How does a helix hold on to a surface that mixes acidic side chains, hydrophobic ones and exposed backbone? That is the problem at this site, a stretch of helix and loop on a redox-active protein from the Asgard group. All the structures and outcomes that follow are computed, and none is measured.

Here is the target: MSDIINEAKKYWENGFNCSQAAACGILDYYGYKQQSNVLKKALLPFGGGIGERSICGSLTGALAGLSSILHERGIEKDTIYKMTKKLKERFKEEIGTLYCKEILLEFTLPDGSIEFNTPGRRKTCDNTVFQAVSIVKEIIDAL

And here is our starting design, a 63-residue minibinder: QVTKAEYLRVKRLQRYYQRRLAYWRRKRGDGGPPSEEEEIDAEILRALDAILDTPDFRRVAAQ

Co-folded model of the target and the binder:
Amino acid sequence: MSDIINEAKKYWENGFNCSQAAACGILDYYGYKQQSNVLKKALLPFGGGIGERSICGSLTGALAGLSSILHERGIEKDTIYKMTKKLKERFKEEIGTLYCKEILLEFTLPDGSIEFNTPGRRKTCDNTVFQAVSIVKEIIDAL
Amino acid sequence: QVTKAEYLRVKRLQRYYQRRLAYWRRKRGDGGPPSEEEEIDAEILRALDAILDTPDFRRVAAQ
């Protein structure tokens, strides 16, 4: 029962994509409501790996949320790059890849289309959101 | 050594080829022998199954 996961679920279970849910869940968890409202709008196009099955939206949302918090706390640029690199590395370790296409490979039909209407696909994407926000929490809490 | 990330990549490939074979079988029904594409997919799946059955992959799977 992680509080940060519940914050992400408020968006993820209410019609928001994985990028919006990760970013806004992180920002709400740490009390950055104004930034959360801004990123909620800005990150809409980042779902579905920017609509291209590229970089997972949970990761892009988590990167945006993490970077926003580090900037607000006065962390200098080189350290922000170091910490966001750690997020990407940890995400790759836990998920196996950064890319939406690879994450959803098992739900891909021979014609290249993806079966989005399966509980397995939803559970797979759930895990990307929850892992992304949990990794960010570990990073911020270690400050 | 087999990492969690490597295990997940191979496991995703296994599930992908399992589903491809199911698709080809449904499309074919009982309408003759498997196509070359179905036979290639089956060969790939057998190789992936063998990789996943090695001790190193089985150890990661049990974590």

The binder's first helix makes the contacts, running from Lys4, beside the target's Glu94, to Tyr23 and Trp24, on the target's Pro110. Each candidate is made from the running best and compared with it.

In our computational screen, K4R/Y16F/R20H is predicted to weaken binding. Binder Lys4 had paired with target Glu94, Tyr16 had rested on Leu105 and Thr108, and Arg20 had grazed Pro110. The candidate finds no reliable pose, so we cannot say which edit matters.

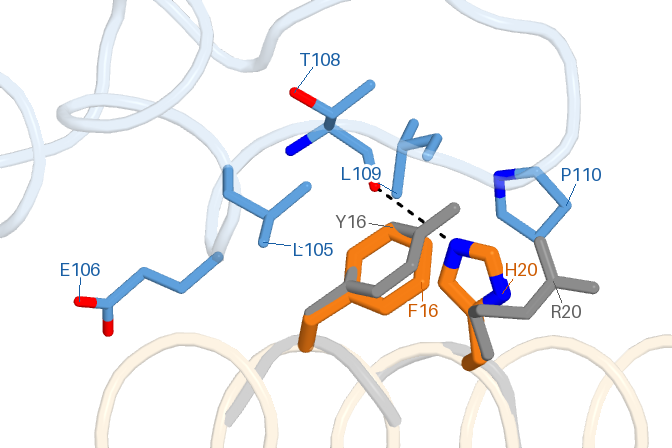
Y16F and R20H near target Leu105, Thr108 and Pro110, with old side chains gray, new ones orange and target residues blue. Throughout, dashed lines are the polar contacts of just the one model drawn; the text follows the consensus of the predictions, so the two can differ.

R12Y/R19L/Y23L renders the binder far less sticky in the prediction, with no dependable pose. Binder Arg12 and Arg19 had hydrogen-bonded to the target backbone at Ile95 and Glu106, and Arg19 had also paired with Glu115. Losing both arginines plausibly undoes that polar grip, although Tyr23's ring on Pro110 goes too.

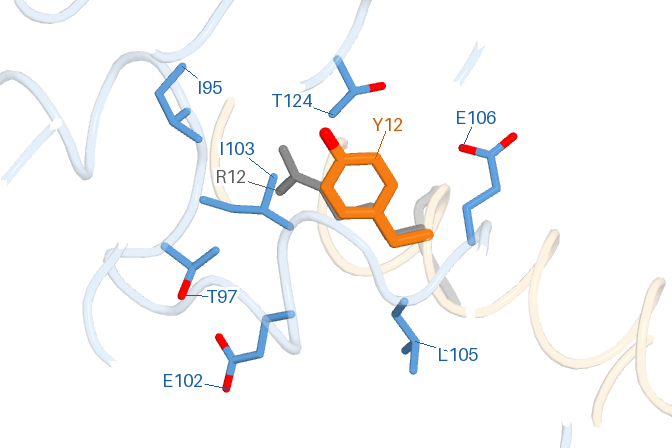
R12Y near target Ile95, Ile103 and Leu105.

For the binder carrying L8I/R9Q/D30P, predicted association is favored over the running best. Ile8 covers target Ile95 and Gly96 as leucine did. Where Arg9 only brushed Gly96, Gln9 lies against Gly96 and Thr97 and hydrogen-bonds to Glu102, a possible source of the gain. Pro30 sits in a loop without steady target contact. We carry all three edits forward.

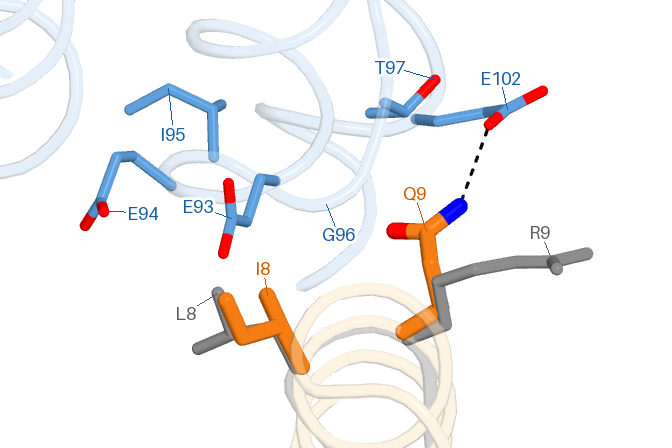
L8I and R9Q beside target Ile95, Gly96, Thr97 and Glu102.

Next comes K4T/R12E/R19D, whose computed binding is far weaker than that of the running best. No credible pose emerges. Binder Lys4 and Arg19 had formed salt bridges with target Glu94 and Glu106, and Arg12 had bonded to the backbone. Trading these for a threonine and two acids probably brings repulsion from the target's glutamates.

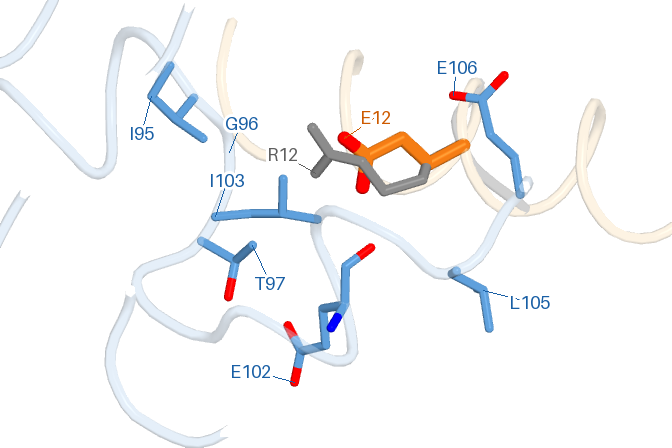
R12E, laid onto the earlier design's pose, near target Ile95, Glu102 and Glu106.

We assess R15K/Y16W/R19K, and the binder is predicted to perform like the running best, which stays. Lys15 loses arginine's salt bridge to target Glu106, while Lys19 keeps one but gives up the backbone bond and Phe107. Trp16 stays on Leu105 and adds a hydrogen bond to the Thr108 backbone, perhaps offsetting those losses.

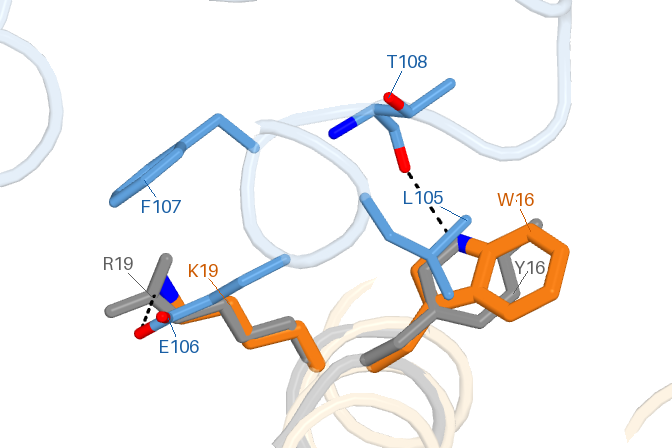
R19K and Y16W beside target Leu105, Glu106, Phe107 and Thr108.

As a result of Q9R/E39I/E43A, predicted affinity is lost. Binder Arg9 makes a salt bridge to target Glu102 but gives up glutamine's contact with Thr97, so a new ion pair is no guarantee of improvement. The other edits remove acids from the binder's second helix, outside the interface, and may share responsibility.

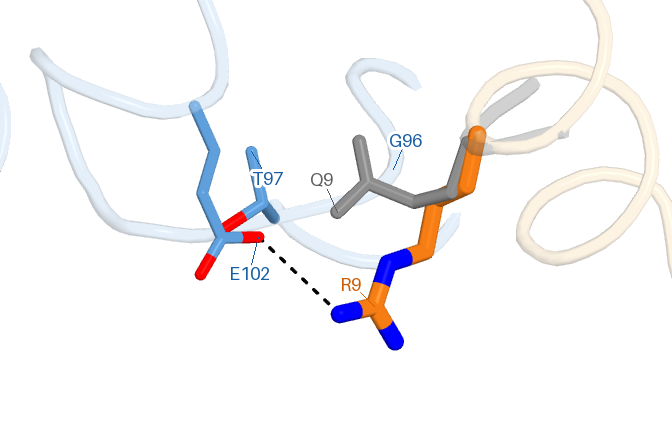
Q9R beside target Gly96, Thr97 and Glu102.

The screen predicts that Y7G/A22E/I40E strengthens binding. None of these binder positions holds a steady target contact before or after, so contacts do not explain the gain. This becomes the running best.

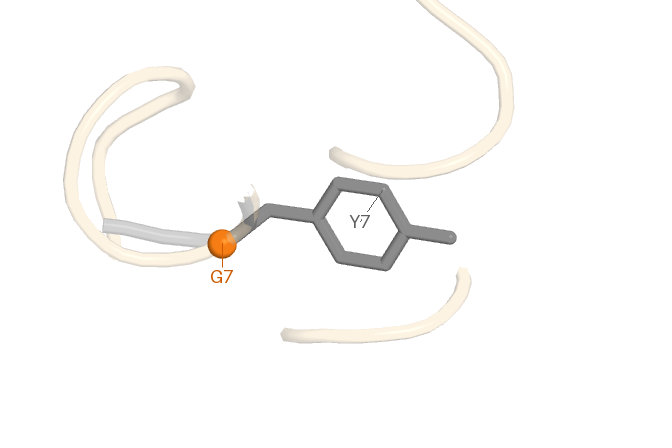
Y7G, with no target residue close enough to be drawn.

Y16L/G32A/R46A leaves the modelled binder about as sticky as before, and we keep the running best. Leu16 retains target Leu105 and Glu106 but drops Thr108; the other two edits lie outside the interface. Binder Arg12 gains Leu105 and a bond to the Ile103 backbone, Gln9's bond shifts to the Glu102 backbone, and Arg20 leaves Pro110. Position 16 apparently can do without a ring.

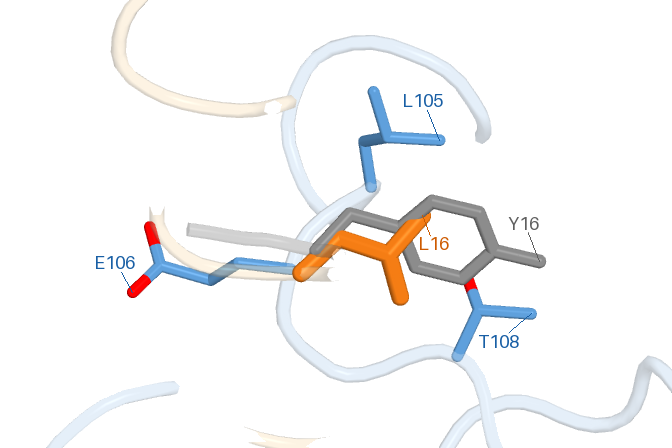
Y16L beside target Leu105, Glu106 and Thr108.

With I8L/Q9R/V60A, computed association is strongly disfavored relative to the running best. Binder Leu8 still covers target Ile95 and Gly96, but Arg9 only skims Gly96, losing glutamine's contacts with Thr97 and Glu102. That loss may contribute, though we cannot separate it from the change of shape at position 8 or the edit in the third helix.

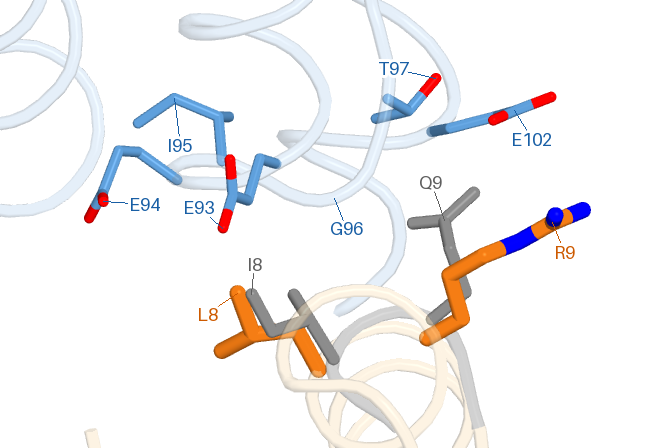
I8L and Q9R near target Ile95, Gly96, Thr97 and Glu102.

For I8K/W24R/E39R, predicted binding is weaker than that of the running best. Binder Lys8 keeps target Ile95 and Gly96 and even adds a bond to the Glu94 backbone. Arg24, however, scarcely reaches Pro110, where tryptophan had offered the broad ring that prolines often favor. Position 39 makes no steady contact either way.

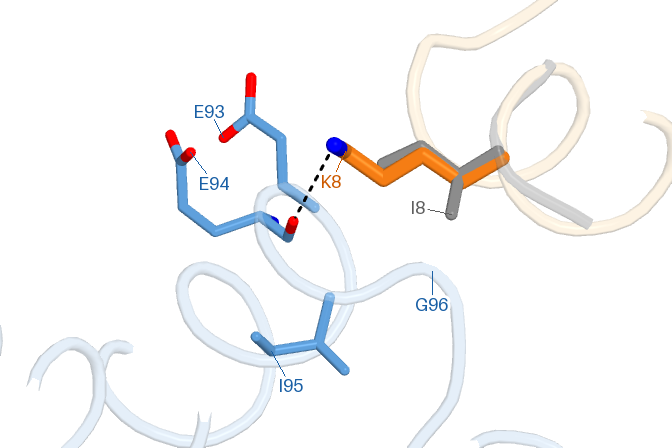
I8K beside target Glu94, Ile95 and Gly96.

On assessing R15K/Y16G/R19Y, we expect the binder to underperform the running best. Lys15 loses the salt bridge to target Glu106, and Gly16, having no side chain, nearly abandons Leu105 and Glu106. Tyr19 lies against Phe107 and Leu109 and replaces the salt bridge to Glu115 with a hydrogen bond, which seems too little compensation.

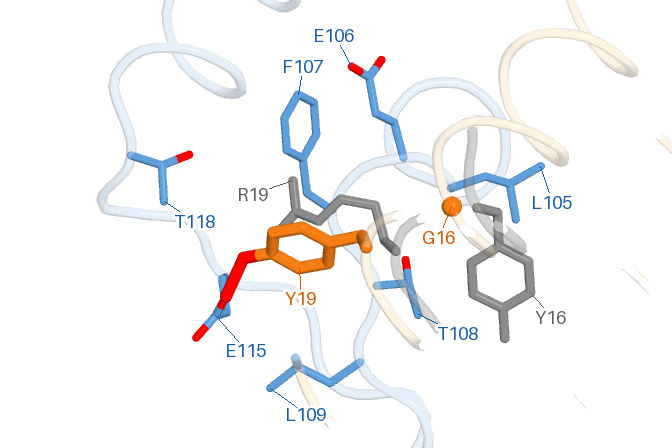
R19Y and Y16G near target Leu105, Glu106, Phe107 and Glu115.

Through L13E/Y16L/I44E, predicted affinity is gained. Binder Glu13 largely lets go of target Leu105, while Leu16 keeps Leu105 and Glu106. Arg12 again picks up Leu105 and the Ile103 backbone, as Gln9 loses its bond to Glu102 and Arg20 leaves Pro110. Since Y16L appeared earlier without a gain, the new glutamates may matter, though Glu44 has no steady target contact. All three edits go forward.

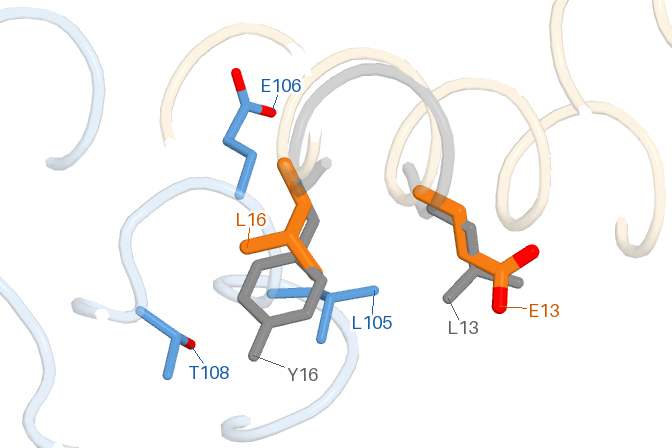
Y16L and L13E near target Leu105, Glu106 and Thr108.

In the screen, I8L/Q9R/R46A is predicted to weaken binding. Binder Leu8 keeps target Ile95 but loses Gly96. Gln9 had been touching the target only lightly, and Arg9 has no steady contact at all, nor does position 46. A looser fit around Gly96 is one possible explanation.

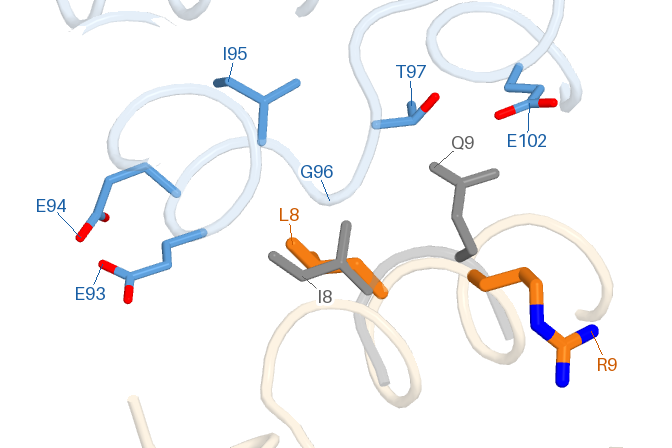
I8L and Q9R near target Ile95, Gly96 and Thr97.

A5E/E13H/R19F makes the binder much less sticky in the calculation, leaving no trustworthy pose. Binder Ala5 had nestled against target Lys92 and Gly96, where glutamate may be too large, whereas Glu13 had only grazed Leu105. Phenylalanine can supply neither Arg19's bond to the Glu106 backbone nor its salt bridge to Glu115.

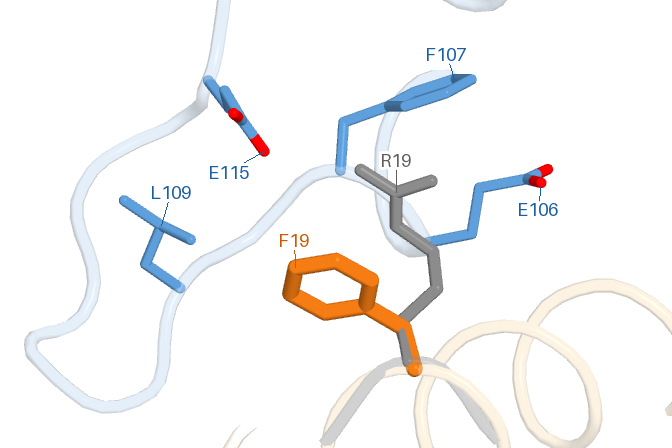
R19F, laid onto the earlier design's pose, near target Glu106, Phe107 and Glu115.

For the binder carrying Q9N/R15L/W24S, predicted association is disfavored. Asn9 gains a bond to the target's Gly96 backbone. But Leu15 cannot form arginine's salt bridge with Glu106, Ser24 falls short of Pro110, and binder Leu16 slips off Glu106. These losses seem to outweigh the new bond.

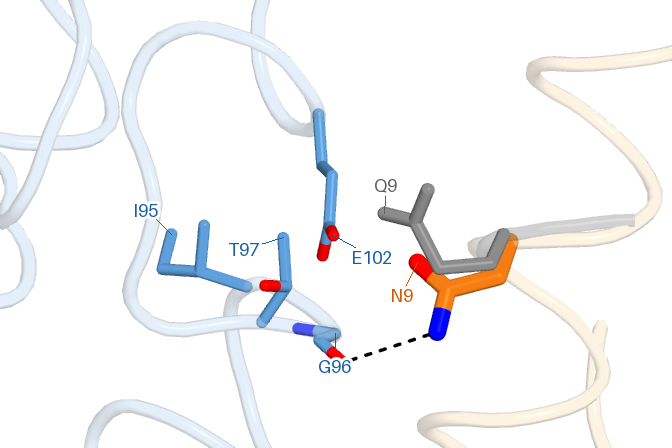
Q9N beside target Gly96, Thr97 and Glu102.

Consider Q9R/E40I/E44I, whose modelled binding is far weaker than that of the running best. Binder Arg9 now bonds to the target's Gly96 backbone, but Arg19 loses its salt bridge to Glu115. Both restored isoleucines lie outside the interface, so any effect they have is presumably indirect, perhaps through the binder's fold or charge.

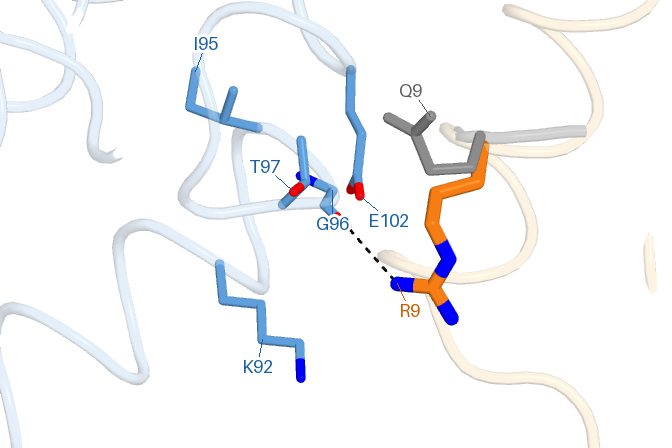
Q9R near target Gly96, Thr97 and Glu102.

We assess A5N/I8N/Q9H, and the binder is predicted to underperform the running best by a wide margin, with no convincing pose. Binder Ala5 and Ile8 had formed a compact nonpolar patch against target Lys92, Ile95 and Gly96, with Gln9 at its edge. Polar asparagines probably suit that spot poorly, though the histidine may also contribute.

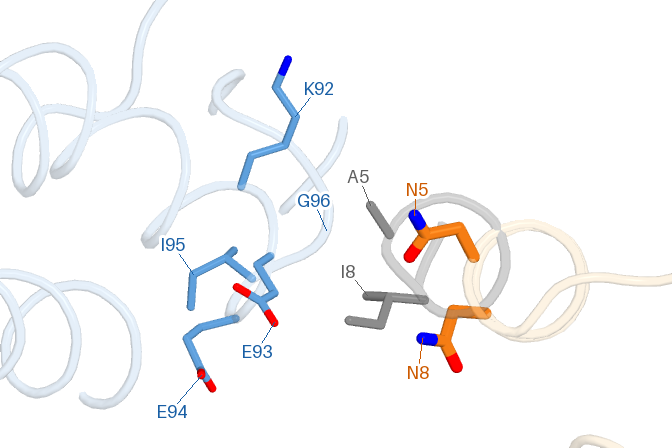
A5N and I8N near target Lys92, Ile95 and Gly96.

The overall best therefore carries Y7G/L8I/R9Q/L13E/Y16L/A22E/D30P/I40E/I44E. It is predicted to bind far better than the start, with a confidently modelled interface.

Here is its sequence: QVTKAEGIQVKREQRLYQRRLEYWRRKRGPGGPPSEEEEEDAEELRALDAILDTPDFRRVAAQ

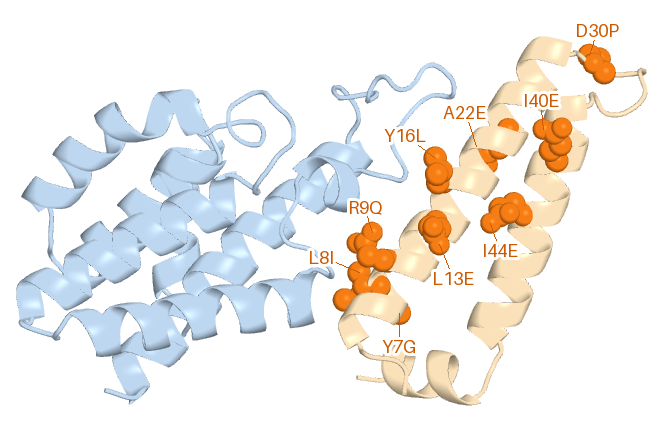
The final complex, with the target pale blue, the binder pale orange and side chains that differ from the start as orange spheres.

So what does this target want? Edits always came in groups, so we are inferring from patterns. The predictions favor a helix with a small Ala5 and a nonpolar Ile8 against the target's Gly96 region. They favor Arg12, bonding to the target backbone at Ile95 and Ile103, and positive side chains facing the glutamates: binder Lys4 at Glu94, Arg15 at Glu106 and Arg19 at Glu115. Lysines at 15 and 19 are tolerated in one combination. Binder position 16 suits a sizable hydrophobic side chain on target Leu105, and the rings of Tyr23 and Trp24 cover Pro110.

The predictions also favor glutamine at binder position 9 and glutamates at 40 and 44, for reasons the final contacts do not reveal. They argue against restoring Arg9, replacing Arg12, removing the positive charge at 19, putting polar side chains at 5 and 8, and stripping the bulk from 16 or the ring from 24.